Researcher: What surface does this nanobody cover on its target, a TIGR03118 family protein from Actinomycetes?
Target: MATGPDTGFVNPFATGDPIDPANPGSGKHARPGDPAPFNLVTTGDRVFVTYAVTKAAEDSADGTDFDASEEDSLDAEREVAVGDRPDRGKVAEFDWGGVRVLDDGGRLNAPWGLAIAPANFGALSGSILVGNFGGAGHIAAFDDTTGTFIDYVRDESGAVLGIEWLWGLLFGNGESLGDSNSLYFTAGPADEKDGVFGRLRAAN
Starting binder: QVQLQESGGGLVQAGGSLRLSCAVSGIDFSGYVMYWYRQAPGKQRELVAIINTESDTLYADSAKGRFTISRDNTKNTVYLQMDNLKPEDTAVYYCNARSPGRTYWGQGTQVTVSS

Here is the predicted structure of the unmutated complex.
């Protein structure tokens, strides 16, 4: 069972008209180009929503023809280098006290996968890891206390790890779901739904 | 080919209940996050509920406490149980299936709540 806000979900990035003017807590409609919910990720009793930017289109004036810019993000962002700021996604955590938006600095592109790194995951221990489906498939790490960006996940050479078509992220639980020190991921062409399943372990 | 087919809409009096279904074919249903949206006449389409691949749920404020989204991966079907219906719930209800790089919409089913 997911733990979420008592008053119901509100998209904090929507900029359109109030959904219910008589109930301000009901939020706003998304406009084309606003971030809209992309994935719902729960871990423990924590609830996160990832957001992808909707594409402006004449037929999608209400911001619900959620293009997610998956194709545009893939094409435009496949060449994004470390340091580029695509600014095409958001992540928010929802709990009893309200909503917290990760301070991503524009680094997210159609983020889908999210996992909390364990205490023994090196320099990124305890961080919130967010996998970008768009662009080069970087995994951004955020400090769980402040919500600020720490670094990207890197390979053994120190280069920023990129996983083309990155979707899901999951740490094992030391039981039926694999080794608790390993970050598991899925990637690959979504049409076949037979994406690549892989594993990453923290050095030392 | 991918098909999302909603059913279970209809006319109901205020305070009543309806159960919507969305049967999905042509994709690996268990890998998709499922959504219900609705669009009332003259209004923009709005999110009602989300259910992820692990069956965790999140509801819009207008639905919380009255509506329940669920899924049955053995039947490739997502449901929306709607209780204590109000006239303002009158809308066309759409299911939506999403995974990275893919999104599919159903044709919608009409729900009309009379006073």
């Amino acid at each position: 069972m997911a733990t979420g806000p008592d008053t119901g979900f509100v998209n904090p990035f929507a900029t359109g008209d109030p959904i219910d003017p008589a109930n301000p807590g009901s939020g706003k409609h998304a406009r084309p180009g606003d971030p809209a919910p992309f994935n719902l990720v729960t871990t423990g009793d924590r609830v996160f929503v990832t957001y992808a930017v909707t594409k402006a289109a004449e037929d999608s004036a209400d911001g619900t023809d959620f293009d997610a810019s998956e194709e545009d993000s893939l094409d435009a962002e496949r060449e994004v280098a470390v340091g580029d700021r695509p600014d095409r996604g958001k992540v928010a955590e929802f709990d009893w006290g309200g909503v917290r938006v990760l301070d991503d600095g524009g680094r997210l592109n159609a983020p889908w996968g999210l996992a909390i790194a364990p205490a023994n995951f090196g320099a990124l221990s305890g961080s919130i890891l967010v996998g970008n489906f768009g662009g080069a498939g970087h995994i951004a790490a955020f400090d769980d206390t402040t919500g600020t960006f720490i670094d990207y996940v890197r390979d053994e050479s120190g280069a920023v790890l990129g996983i083309e078509w990155l979707w899901g992220l999951l740490f094992g639980n030391g039981e039926s779901l694999g080794d608790s020190n390993s970050l598991y991921f899925t990637a690959g062409p979504a049409d076949e739904k037979d994406g690549v399943f892989g594993r990453l372990r923290a050095a030392n | 080919q991918v098909q999302l087919q909603e059913s279970g809409g209809g006319l109901v009096q205020a305070g009543g209940s309806l159960r919507l279904s969305c049967a999905v074919s042509g994709i690996d249903f268990s890998g998709y996050v499922m959504y219900w949206y609705r669009q009332a006449p003259g209004k923009q389409r709005e999110l009602v509920a989300i259910i992820n691949t692990e069956s965790d749920t999140l509801y819009a404020d207008s639905a919380k406490g009255r509506f329940t989204i669920s899924r049955d991966n053995t039947k490739n079907t997502v449901y929306l149980q709607m209780d204590n219906l109000k006239p303002e719930d009158t809308a066309v209800y759409y299911c939506n299936a999403r995974s990275p790089g893919r999104t599919y919409w159903g044709q919608g089913t009409q729900v009309t709540v009379s006073s």

Modeller: It covers strands carrying target F38, L40 and W112, and loops carrying F9, F133 and A190. Structures and outcomes alike come from prediction, not measurement. Numbering is sequential along each chain, with no antibody scheme. Each mutant of the binder is compared with the reference, the best design so far.

Researcher: Does V33S bind worse than the starting design?

Modeller: Yes, far worse in the prediction. V33 in CDR1 rests against target W112, and the mutant has no reliable placement. Small, polar serine probably covers the ring poorly.

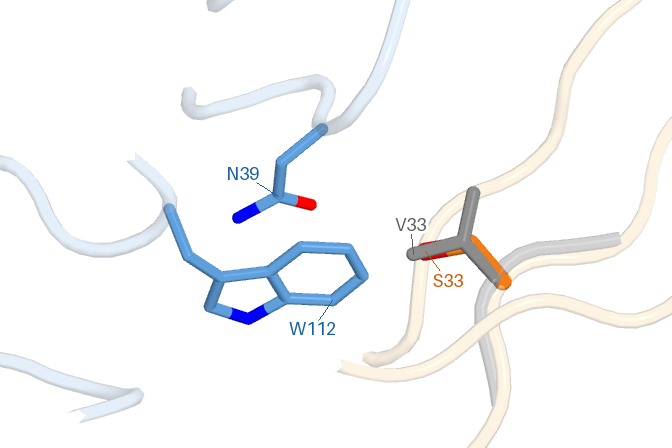
V33S overlaid on the reference pose near target N39 and W112, with the old side chain gray, the new orange and target residues blue. The close-ups each come from a single predicted structure, whose polar contacts are dashed; the text follows the consensus of the predictions, so the two can differ.

Researcher: Would D56N tighten or loosen the grip?

Modeller: Loosen it greatly, as modelled. D56 in CDR2 touches target A2 and hydrogen-bonds to T42. Asparagine could also make that bond, so the contacts don't explain why the pose becomes uncertain.

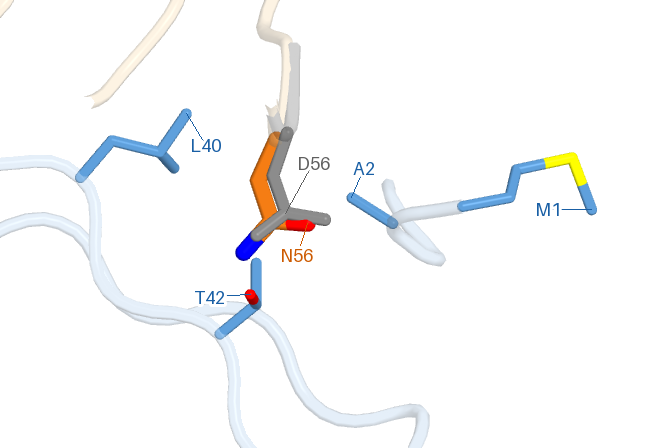
D56N overlaid on the reference pose near target A2 and T42.

Researcher: After N52Y, does the binder attach better?

Modeller: No, it is predicted to attach far less well. N52 in CDR2 lies against target L40 and hydrogen-bonds to its backbone. Tyrosine is probably too bulky to do so, and no dependable pose emerges.

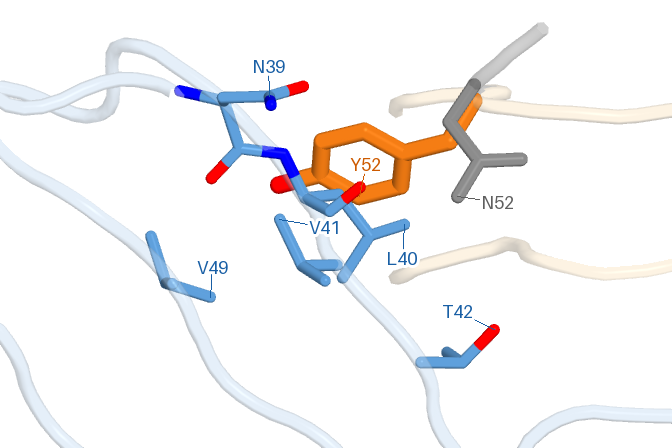
N52Y overlaid on the reference pose near target L40.

Researcher: I can only afford mutants that improve binding. Does G31P/D56R/T57V/Y59G qualify?

Modeller: It doesn't; predicted binding falls sharply and the pose is unresolved. In the reference, G31 in CDR1 has no steady contact. In CDR2, D56 bonds to target T42, T57 grazes A2 and L40, and Y59 pairs backbones with F9. No single mutation can be blamed.

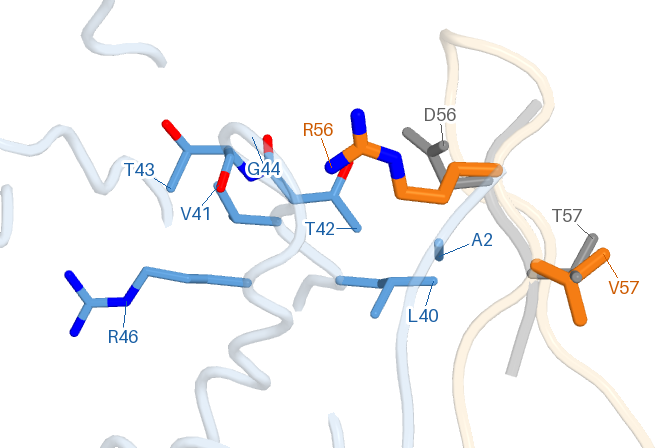
D56R and T57V overlaid on the reference pose near target L40 and T42.

Researcher: With S99T, is binding tightened or loosened?

Modeller: Tightened, by the look of the prediction, so this becomes the reference. Serine in CDR3 brushes target E70 and W112, while threonine brushes W112 and W167, and binder R98 loses contact with target F38. The added methyl may suit the aromatic surroundings, though such faint contacts explain little.

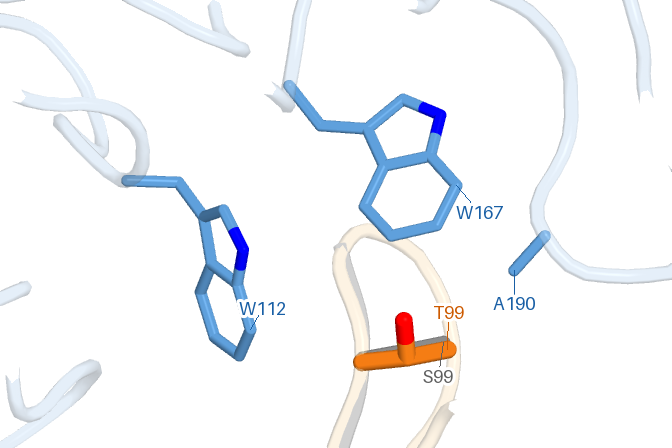
S99T near target W112 and W167.

Researcher: Could V33S/T57H/L58I/P100M give a tighter hold?

Modeller: No, a much looser predicted hold, with no trustworthy pose. The reference's L58 covers target F9 and L40, and P100 in CDR3 nestles against W112, F133 and W167. V33S, already damaging alone, may be enough to explain this.

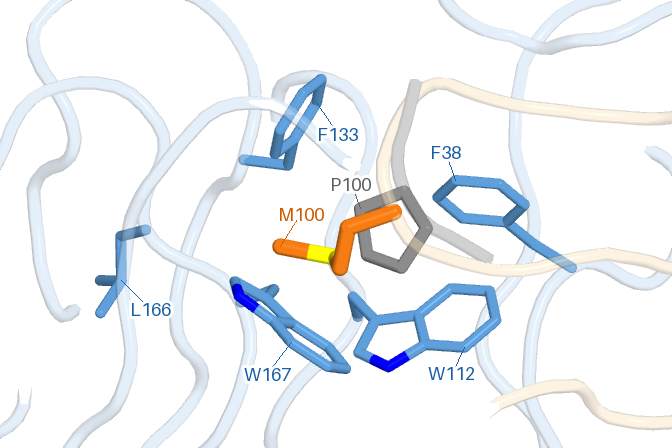
P100M overlaid on the reference pose near target W112, F133 and W167.

Researcher: Is Y35L worse at binding than the reference?

Modeller: Yes, it is predicted to be worse. Y35 in CDR1 hydrogen-bonds to the backbone of target F38. Leucine makes no steady contact and the binder shifts, suggesting that tyrosine's reach and hydroxyl help position it.

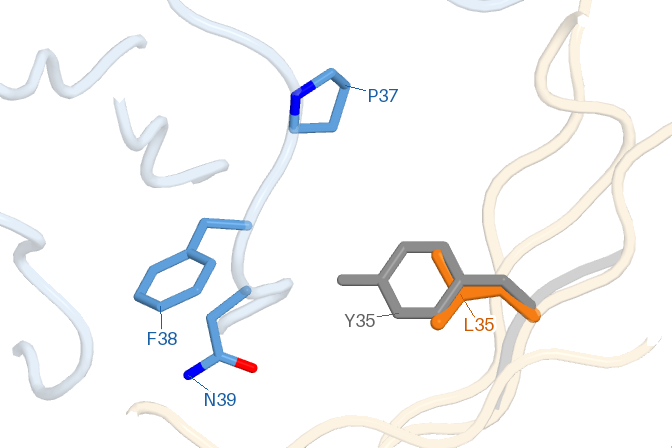
Y35L near target F38.

Researcher: Would I50R/N52Q/R98F/G101P tighten or loosen the grip?

Modeller: Loosen it severely in the model, leaving the placement uncertain. The reference's I50 and N52 meet target L40, R98 bonds to the backbones of P37 and E71, and G101 skims F133. Putting a charge beside L40 or removing arginine's hydrogen-bond donors could each hurt, but neither is isolated.

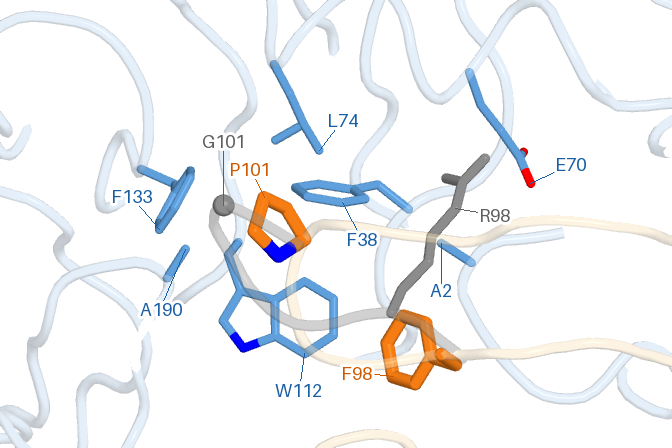
R98F and G101P near target F38, W112 and F133.

Researcher: Does Y35F/N52L/T99V/R102T attach better?

Modeller: No, far less well by prediction, with no settled pose. The mutations remove the groups that bond to the target's F38 and L40 backbone, plus the salt bridge from R102 in CDR3 to target D191. Those losses are plausible causes, but inseparable here.

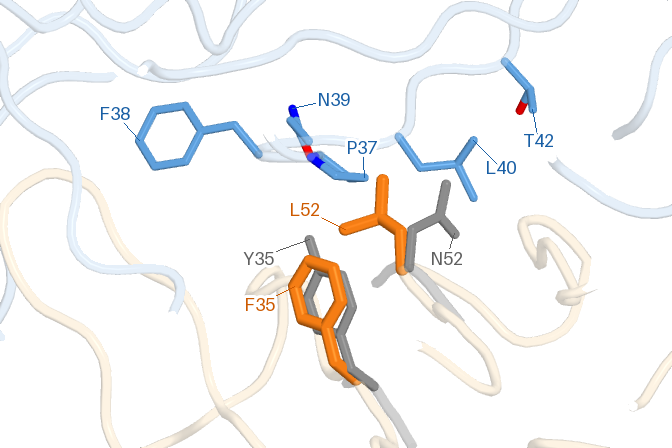
N52L and Y35F near target F38 and L40.

Researcher: Does P100L qualify as an improvement?

Modeller: It doesn't; computed binding drops steeply and the pose becomes unreliable. Leucine is hydrophobic too, so proline's compact ring or its restraint on the loop probably matters against target W112, F133 and W167.

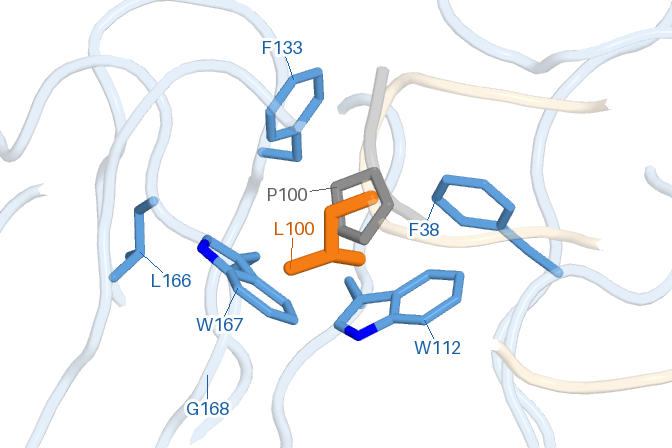
P100L overlaid on the reference pose near target W112, F133 and W167.

Researcher: Is binding tightened or loosened with D56G?

Modeller: Tightened, in the prediction, so D56G joins S99T in the reference. Glycine gives up the bond to target T42 and only grazes L40 and T42. However, binder N52 now bonds to T42, and R98 settles against target F38 and W112. Since asparagine fares badly here, the gain may come from glycine's size or flexibility rather than from losing the charge.

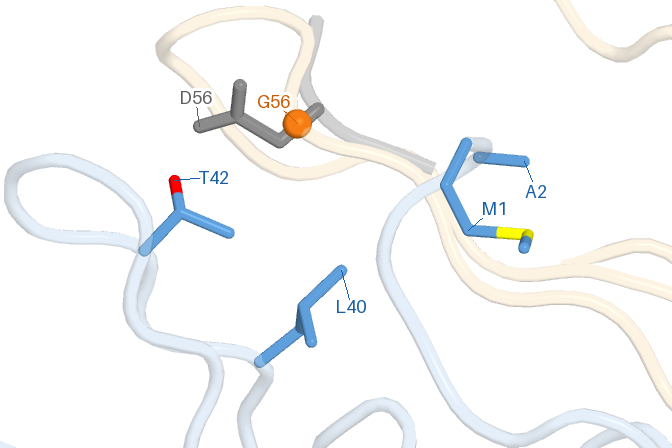
D56G near target L40 and T42.

Researcher: Could I50V/G56P/T99V/G101L strengthen the hold?

Modeller: No, the modelled hold is much looser, with no credible pose. Among the replaced residues, I50 leans on target L40, while the rest touch only lightly. Shortening it or stiffening CDR2 with proline might be responsible, but the contacts can't say.

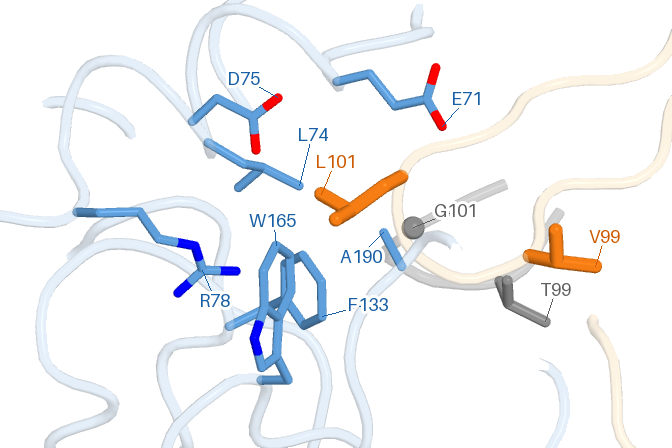
G101L and T99V overlaid on the reference pose near target F133 and A190.

Researcher: Is G101P worse than the reference?

Modeller: No, they are predicted to be comparable, so glycine stays. Proline meets target F133 more fully, and framework Y37 and R45 gain contact with target A68, while binder D61 leaves target T7. More contact need not mean a better design.

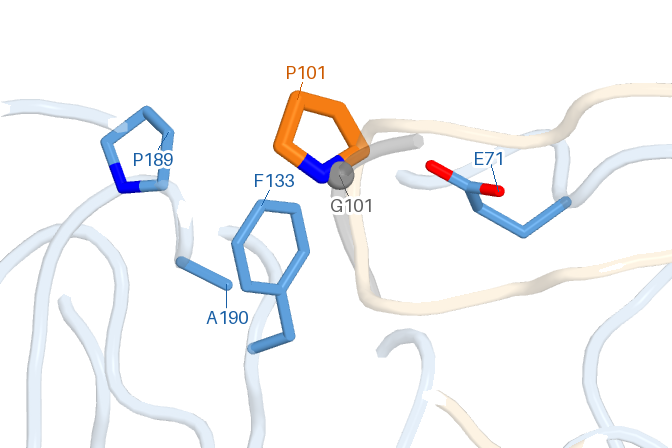
G101P near target F133 and A190.

Researcher: Would T103S tighten or loosen the grip?

Modeller: Neither, the prediction suggests, and the reference stands. At this CDR3 position neither side chain touches the target steadily, which may be why the methyl matters little. Binder D61 again leaves target T7.

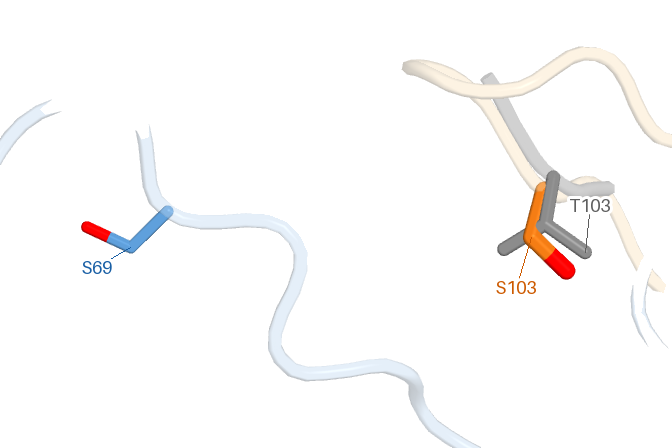
T103S near target S69.

Researcher: After T53M/T99N/G101S/T103S, does the binder attach better?

Modeller: Yes, it is predicted to attach better, and all these mutations enter the reference. Light or absent CDR3 contacts become firm: N99 against target W167, S101 against A190 and S103 against S69. Position 53 in CDR2 still has no steady contact, and binder D61 loses target T7. A snugger CDR3 may explain the gain, but no single mutation earns the credit.

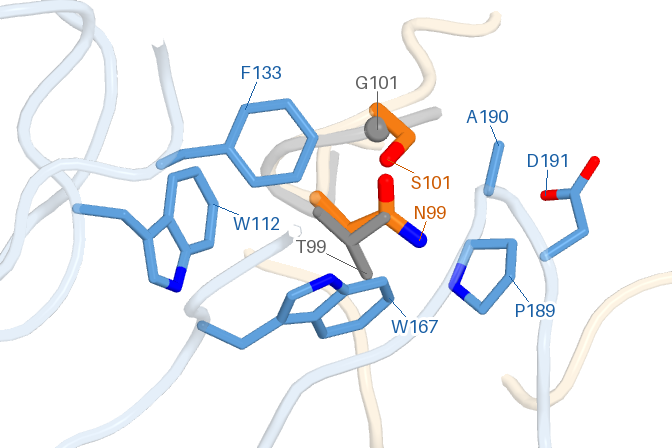
G101S and T99N near target W167 and A190.

Researcher: Does P100V make the cut for better binding?

Modeller: It doesn't; predicted binding falls a long way, and the placement is doubtful. Valine is near proline's size yet fares like leucine, which suggests the ring itself suits target W112, F133 and W167.

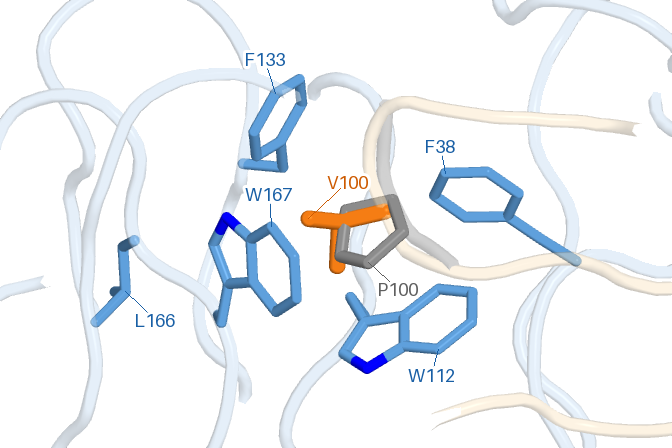
P100V overlaid on the reference pose near target W112, F133 and W167.

Researcher: With S101D, is binding tightened or loosened?

Modeller: Loosened, going by the prediction, so serine stays. Aspartate keeps contact with target A190, bonds to its backbone and reaches F133, while binder P100 gains target F38. These additions don't explain the decline, though a negative charge near target E70 and D191 may be costly.

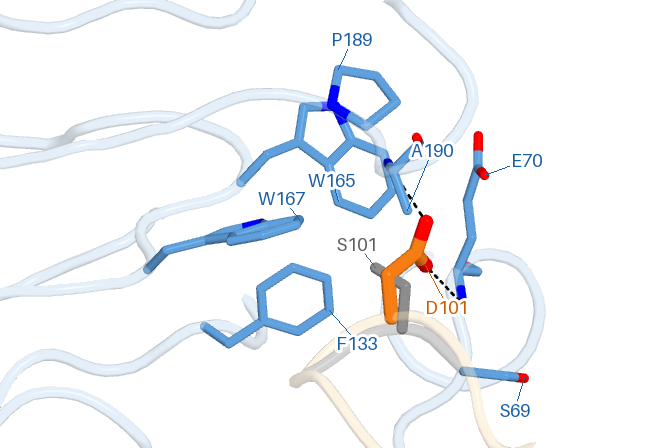
S101D near target E70, F133 and A190.

Researcher: Which design is best overall?

Modeller: The one carrying T53M/D56G/S99N/G101S/T103S relative to the start. It is predicted to bind far better, with a confidently modelled interface.
Final binder: QVQLQESGGGLVQAGGSLRLSCAVSGIDFSGYVMYWYRQAPGKQRELVAIINMESGTLYADSAKGRFTISRDNTKNTVYLQMDNLKPEDTAVYYCNARNPSRSYWGQGTQVTVSS

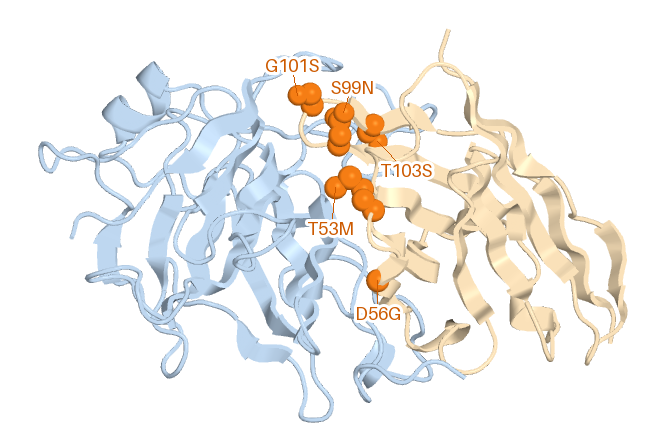
The final complex, with the target pale blue, the binder pale orange and side chains that differ from the start as orange spheres.

Researcher: What does this target want from a binder?

Modeller: The predictions favor compact hydrophobic side chains against its aromatic patch: binder V33 on target W112, and P100 on W112, F133 and W167. Along the neighboring strand, they favor tyrosine at binder 35 and asparagine at 52 for bonds to the target's F38 and L40 backbone, with glycine at 56. In CDR3, the best design has small, neutral polar residues at 99, 101 and 103.

It also keeps binder L47, I50 and L58 over target F9 and L40, R98 against F38 and W112, and salt bridges from R45 and R102 to target D65 and D191, though none of these is varied alone. The predictions argue against serine at binder 33, leucine at 35, a bulky ring at 52, asparagine at 56, replacing P100, and aspartate at 101.